# Design review: a minibinder for a Pseudonocardiaceae acetyltransferase

The target, a ribosomal protein N-acetylase from Pseudonocardiaceae: MEPVEINAGTYYLRSLRADELLDDRPRLLAAFADPVHRRFVPHYVVSTVEAATAYVEGRAREWIRDERCSWAVAEPTTGELLGEVGLKRLDLDAGTAEAAVWVHPAERGRGIAATALAAALRFGFGALGLRHVDYRHDAANHPSEAVARKCGFTLVDAAGSEQRWRLASDGDA

The starting design, a 71-residue minibinder: MTLAEEFREKYRDRIERLPGLTMSFDELMESFEFLYADQLEEATTLEEYKALLIRFVEVNGVDMDVEEFRR

The predicted pose of the binder on its target:
Amino acid sequence: MEPVEINAGTYYLRSLRADELLDDRPRLLAAFADPVHRRFVPHYVVSTVEAATAYVEGRAREWIRDERCSWAVAEPTTGELLGEVGLKRLDLDAGTAEAAVWVHPAERGRGIAATALAAALRFGFGALGLRHVDYRHDAANHPSEAVARKCGFTLVDAAGSEQRWRLASDGDA
Amino acid sequence: MTLAEEFREKYRDRIERLPGLTMSFDELMESFEFLYADQLEEATTLEEYKALLIRFVEVNGVDMDVEEFRR
């Protein structure tokens, strides 16, 4: 599908970019160099400009292939990347996805994650017709637990090192 | 079976046994395949896949024993 921009109230959700007008790569590199970020988002090694470019291009490819909807969480006045939110492991036939969100280390404590994730979830349920969305995080990642509660997720599995949460669409009572 | 699936099946145990690896095999391969997607589309052999993984690990400073993996 083609990428969609979303008004997230105080923020907006746009495609990741790496161009002369708006370049997310410096903030991606700074985020992925942060020790806390590396601990809780260990799936990607983004330590070079080439890797950051491939990251931006890969996110665009995932949109087109219906694999993941990914957004930069952007400051409305500057366009600056404050974090990333996504609906990964997208399965439009089953009506399912997994939520993912991270906030740039310099922007933590502003309520960005919950606000951005809420907007992405409204898109997933409203525009994509998802039946439910899962959310997983390391059990030691207490900020992620707080985000899950704020967005209305229900805890479904807490055994082991990871917590798993689920949110069903409003109509699924 | 795709070349990617064949590579993962053949090399999982070998990579998981490498000393010093600080991420899981699945995490490593997910990052590699995501970031090197264009290069991997051109690869036609397991040996080409192996060479690309080694390059990815070296260029990105992944904690993996590349010399042991080359053997």
């Amino acid at each position: 599908m083609e990428p969609v921009e979303i008004n997230a109230g105080t923020y907006y959700l746009r495609s990741l970019r790496a161009d002369e007008l708006l370049d997310d790569r410096p903030r991606l590199l700074a985020a992925f160099a942060d020790p806390v970020h590396r601990r809780f988002v260990p799936h990607y090694v983004v330590s070079t400009v080439e890797a950051a470019t491939a990251y931006v291009e890969g996110r665009a490819r995932e949109w087109i292939r219906d694999e993941r909807c990914s957004w930069a969480v952007a400051e409305p006045t500057t366009g600056e990347l404050l974090g990333e939110v996504g609906l990964k492991r997208l399965d439009l036939d089953a009506g399912t996805a997994e939520a993912a969100v991270w906030v740039h280390p310099a922007e933590r404590g502003r309520g960005i994650a919950a606000t951005a994730l809420a907007a992405a979830l409204r898109f997933g349920f409203g525009a994509l017709g998802l039946r439910h969305v899962d959310y997983r995080h390391d059990a030691a990642n207490h900020p992620s637990e707080a985000v899950a509660r704020k967005c209305g997720f229900t805890l479904v599995d807490a055994a082991g090192s990871e917590q798993r949460w689920r949110l069903a669409s409003d109509g699924d009572a | 079976m795709t070349l990617a699936e064949e590579f993962r099946e053949k090399y999982r145990d070998r990579i998981e046994r490498l000393p010093g690896l600080t991420m899981s095999f699945d995490e490593l391969m997910e990052s590699f395949e995501f970031l090197y997607a264009d290069q991997l589309e051109e690869a036609t052999t397991l040996e080409e896949y192996k060479a690309l993984l080694i390059r990815f690990v070296e260029v990105n400073g992944v904690d993996m024993d590349v010399e042991e993996f080359r053997r």

## The site

The site combined a target loop, including P42, H43, Y44, V45 and S47, with the adjoining helix, including A51, A54, Y55, G58 and E62. The binder met it mainly through helix 2, while binder residues N60 and V62 lay against target V45. No measurements support what follows: every structure and binding outcome is a prediction.

## Helix 2 across the target's loop and helix

The first design carried S31L, which was expected to hurt badly. Binder S31 had packed against target Y44 and hydrogen-bonded to the backbone of V45. Leucine is larger and has no hydroxyl, so it probably suited this polar spot poorly, although no reliable bound arrangement emerged to show how.

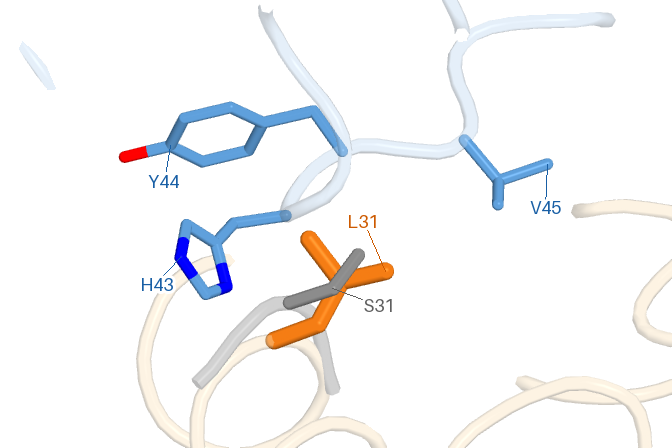
S31L near target H43, Y44 and V45, with the old side chain in gray, the new one in orange and target residues in blue. In every panel, a dashed line is a polar contact in that particular model; the text counts only contacts that most of the models share.

L35Q was expected to hurt. Binder L35 had rested on target A51, A54 and Y55, a largely nonpolar patch, and the glutamine design could not be placed with confidence. An amide would probably give up water there without finding good hydrogen-bond partners.

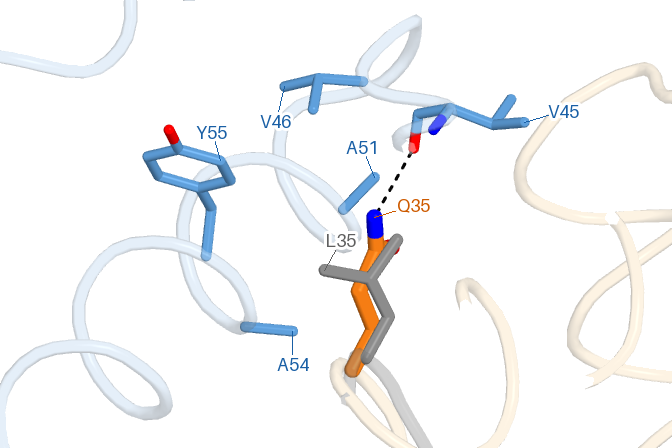
L35Q with target V45, V46, A51, A54 and Y55.

At the same position, L35E was expected to hurt severely. The leucine's packing again gave way to an uncertain placement. Burying a carboxylate generally costs more than burying an amide, which may explain the larger penalty.

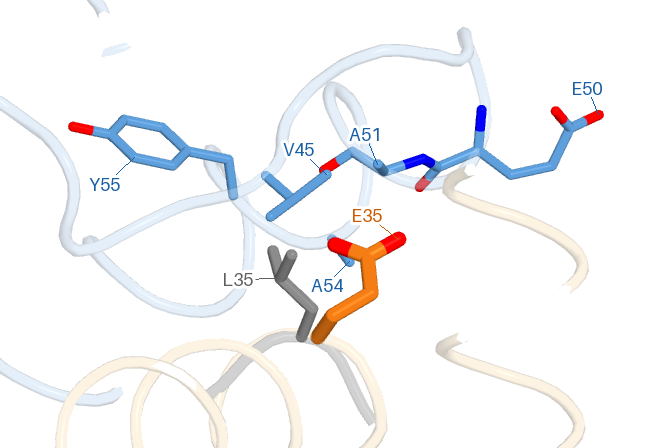
L35E laid onto the earlier design's pose, with target V45, E50, A51, A54 and Y55.

D38L was expected to make little difference. Binder D38 had sat near the like charge of target E57, whereas leucine packed against target R61, and binder F56 gained contact with target V45. Removing an apparent repulsion brought no clear benefit, perhaps because water already screened it. The starting design remained the running best.

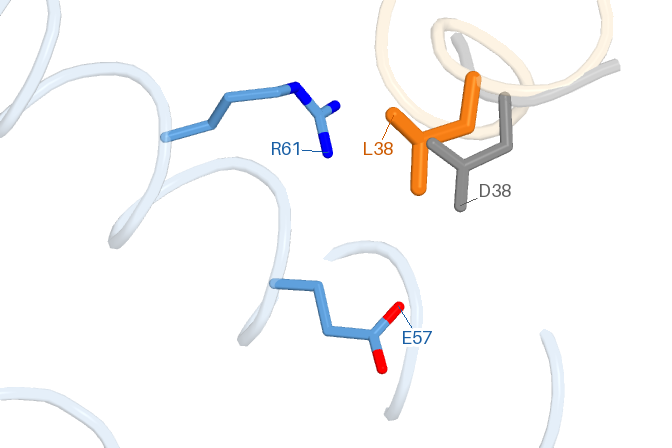
D38L with target E57 and R61.

With L35T, the mutation was expected to hurt, and the binder's position became unreliable. Threonine is shorter and more polar than leucine, so it probably covered target A51, A54 and Y55 less well.

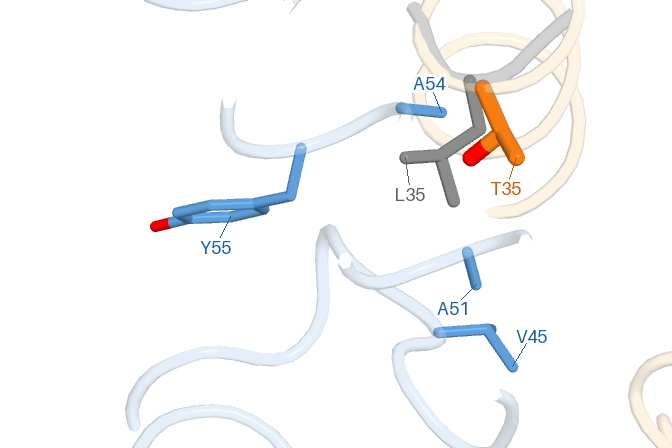
L35T with target V45, A51, A54 and Y55.

## The loop edge at target H43

E27N was expected to help greatly. Binder E27 had packed only on target H43, while asparagine lay against both P42 and H43. Binder E30 also came into contact with H43, and binder S31 gained a backbone-to-backbone hydrogen bond with it. The shorter, neutral side chain may have let helix 2 settle closer to the loop. This design became the running best.

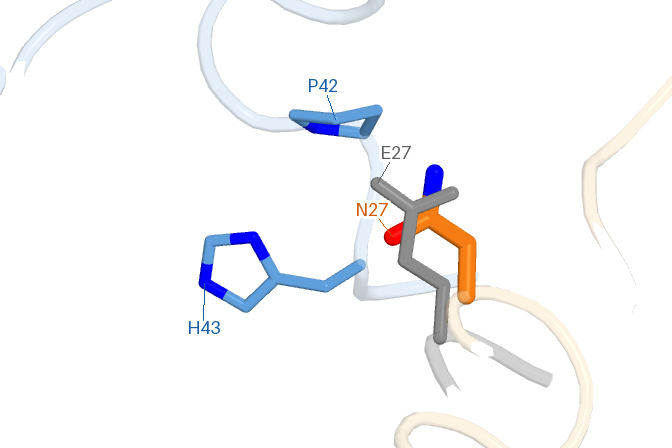
E27N with target P42 and H43.

The next design added E30Q, which was expected to help. Both glutamate and glutamine packed on target H43, so the contacts did not explain the gain. The amide keeps glutamate's reach and can donate hydrogen bonds, but whether that mattered was unclear. The running best now carried E27N and E30Q.

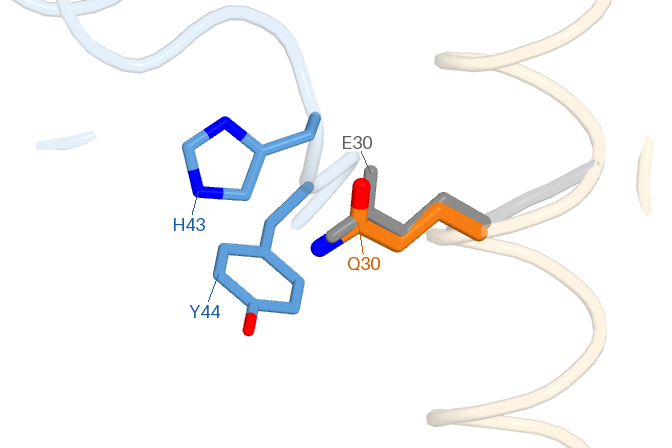
E30Q with target H43 and Y44.

## The middle of the interface

F34Y was expected to hurt heavily. Binder F34 had packed among target Y44, Y55, G58, R59 and E62, with its backbone hydrogen-bonded to R61. Tyrosine adds only a hydroxyl, yet the complex could no longer be modelled convincingly. The tip of the ring probably had no room, or no partner, for a polar group.

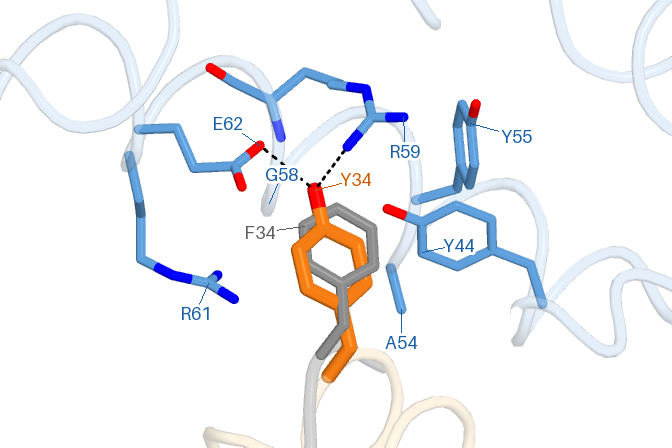
F34Y with target Y44, A54, Y55, G58, R59, R61 and E62.

Shortening the binder's glutamine with Q30S was also expected to hurt a great deal. Q30 had packed on target H43, which serine only grazed. The lost packing may have contributed, though that alone was a thin explanation for so large a drop.

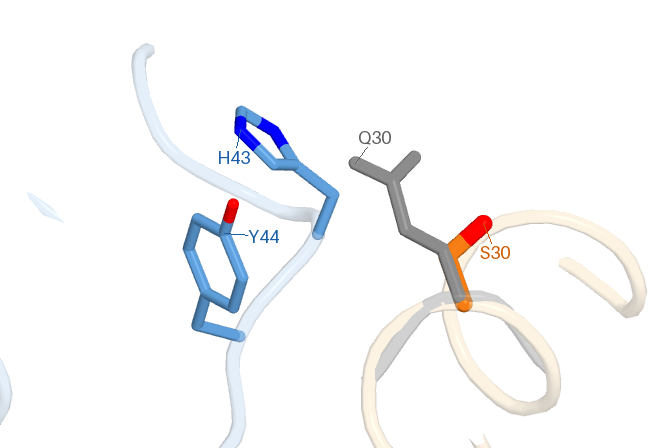
Q30S with target H43 and Y44.

S31W was expected to hurt badly. In the running best, binder S31 packed on target Y44 and hydrogen-bonded to the backbones of H43 and V45. Tryptophan left the binding arrangement unresolved, plausibly because an indole could not fit where the helix ran so close to the loop.

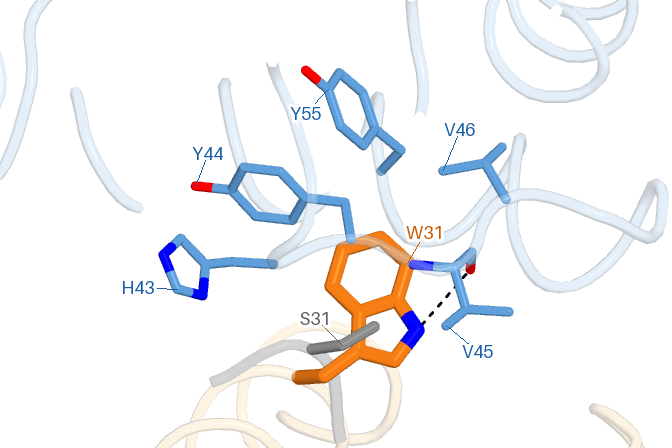
S31W with target H43, Y44, V45, V46 and Y55.

L35I was expected to help. In the running best, binder L35 touched target A54 and Y55, whereas isoleucine touched A51 and Y55. The backbone hydrogen bond from binder F34 to target R61 was lost, but the design came out ahead regardless. Isoleucine keeps leucine's size and nonpolar character while branching nearer the backbone, a shape that may fit this patch better. It joined E27N and E30Q in the running best.

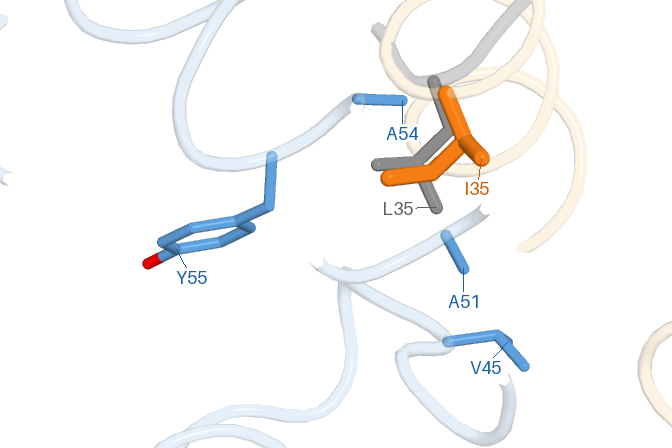
L35I with target V45, A51, A54 and Y55.

Tried again on this new background, F34Y was once more expected to hurt severely. Phenylalanine had kept its packing among target Y44, Y55, G58, R59 and E62, and tyrosine again gave no dependable placement. The neighbouring isoleucine had apparently made the hydroxyl no easier to accommodate.

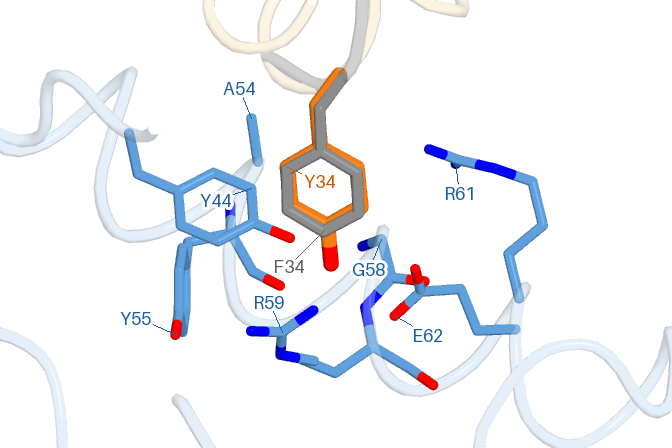
F34Y laid onto the earlier design's pose, with target Y44, A54, Y55, G58, R59, R61 and E62.

For I35Y, the mutation was expected to hurt greatly. Binder I35 had sat against target A51 and Y55, and with tyrosine the binder's location was in doubt. A long, rigid ring with a polar tip was probably too much for a patch that suited a compact aliphatic group.

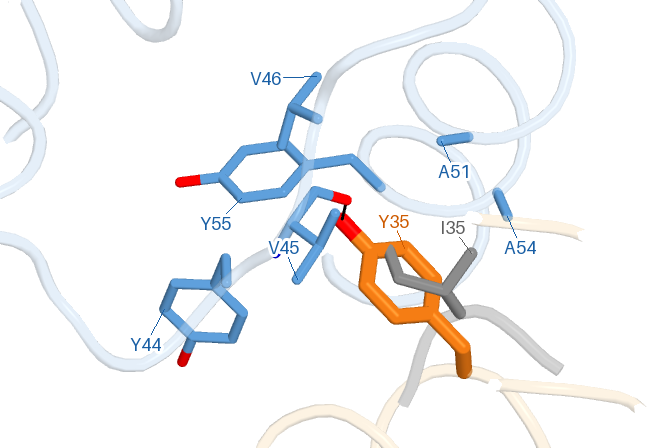
I35Y with target Y44, V45, V46, A51, A54 and Y55.

S31T was expected to hurt badly as well. Threonine retains a hydroxyl that could in principle bond to the backbone of target V45, yet no trustworthy complex resulted. Its extra methyl may have crowded the loop where serine had packed on Y44, or turned the hydroxyl away.

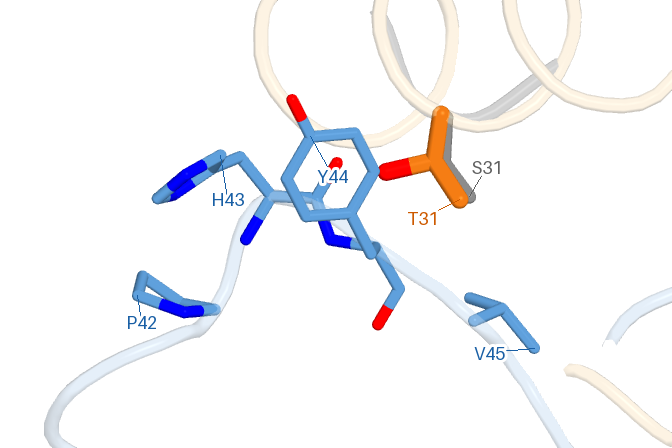
S31T laid onto the earlier design's pose, with target P42, H43, Y44 and V45.

Removing that side chain with S31G was expected to hurt heavily, and the placement was again uncertain. Glycine cannot supply serine's packing on target Y44 or a hydroxyl for the V45 backbone, and it tends to loosen helices. Taken together, the variants suggested that binder position 31 needed both small size and a hydroxyl.

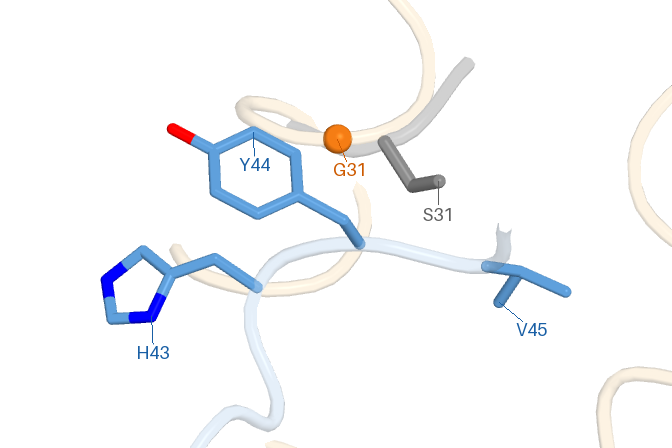
S31G with target H43, Y44 and V45.

I35R was expected to hurt severely. Isoleucine's packing on target A51 and Y55 was replaced by no well-defined arrangement. Since glutamate had also fared poorly here, the nonpolar patch seemed to disfavor a charge of either sign.

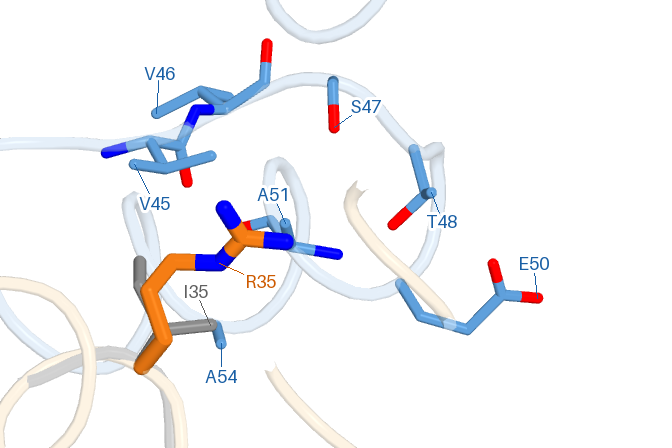
I35R laid onto the earlier design's pose, with target V45, V46, S47, T48, E50, A51 and A54.

## The rim and the binder's N terminus

Q30D was expected to leave binding about the same. Aspartate made only glancing contact with target H43, where glutamine had packed, while binder S31 gained packing on target V45. Serine had likewise lost most contact with H43 and fared far worse, though before L35I was present. Neither reach nor charge alone therefore accounted for position 30, and Q30 was kept.

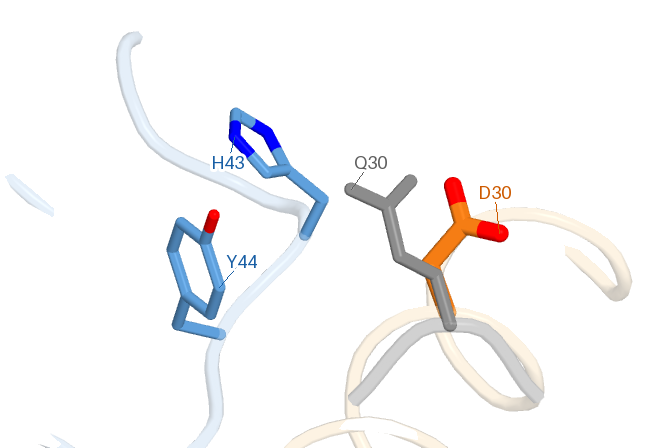
Q30D with target H43 and Y44.

M1R was expected to have no appreciable effect. Neither methionine nor arginine made lasting contact with the target from the binder's N terminus, which probably explains the indifference. The running best was unchanged.

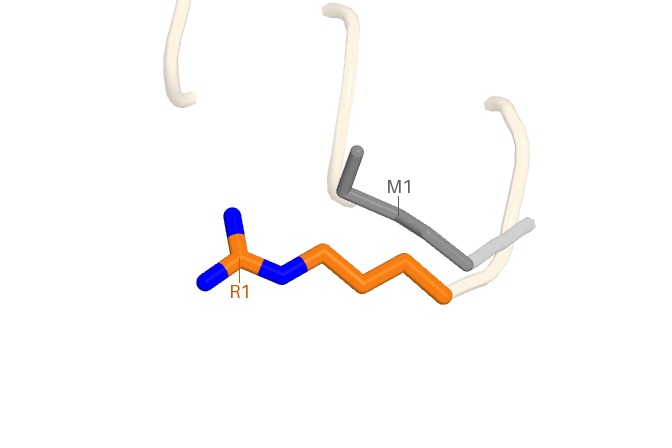
M1R, with no target residue close enough to be drawn.

## The resulting complex

The best design overall carried E27N, E30Q and L35I: MTLAEEFREKYRDRIERLPGLTMSFDNLMQSFEFIYADQLEEATTLEEYKALLIRFVEVNGVDMDVEEFRR

It was predicted to bind far better than the starting design, with a confidently modelled interface. Alongside the helix 2 contacts, binder M23 and V62 packed on target V45, and the backbone of binder N60 hydrogen-bonded to target S47.

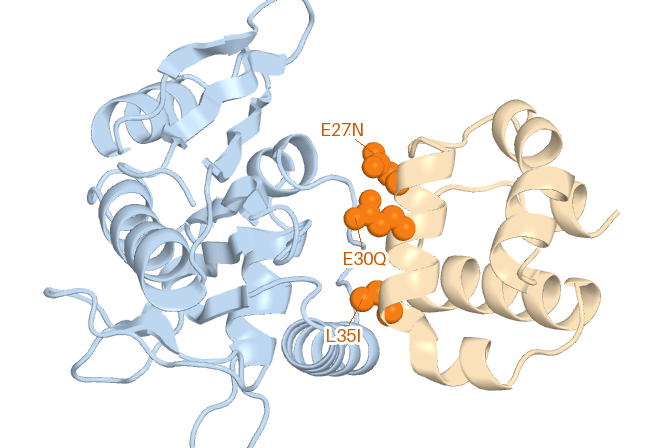
The whole final complex, with the target in pale blue, the binder in pale orange and the side chains that differ from the start as orange spheres.

## What this target wants from a binder

The predictions favored a core of three binder positions on helix 2. Position 31 called for serine, against target Y44 and the backbone of V45. Position 34 called for phenylalanine among target Y44, Y55, G58, R59 and E62, although tyrosine was the only alternative tried. Position 35 called for a medium-sized aliphatic side chain on target A51 and Y55, with isoleucine ahead of leucine.

At the loop edge, they favored asparagine at binder position 27, against target P42 and H43, and glutamine at position 30, against H43, with aspartate about as good there. The mutations tried at positions 38 and 1 offered no predicted gain.

The changes to avoid, on these predictions, were enlarging or removing the serine at 31, adding a hydroxyl to the ring at 34, placing polar, charged or bulky aromatic side chains at 35, and using serine at 30.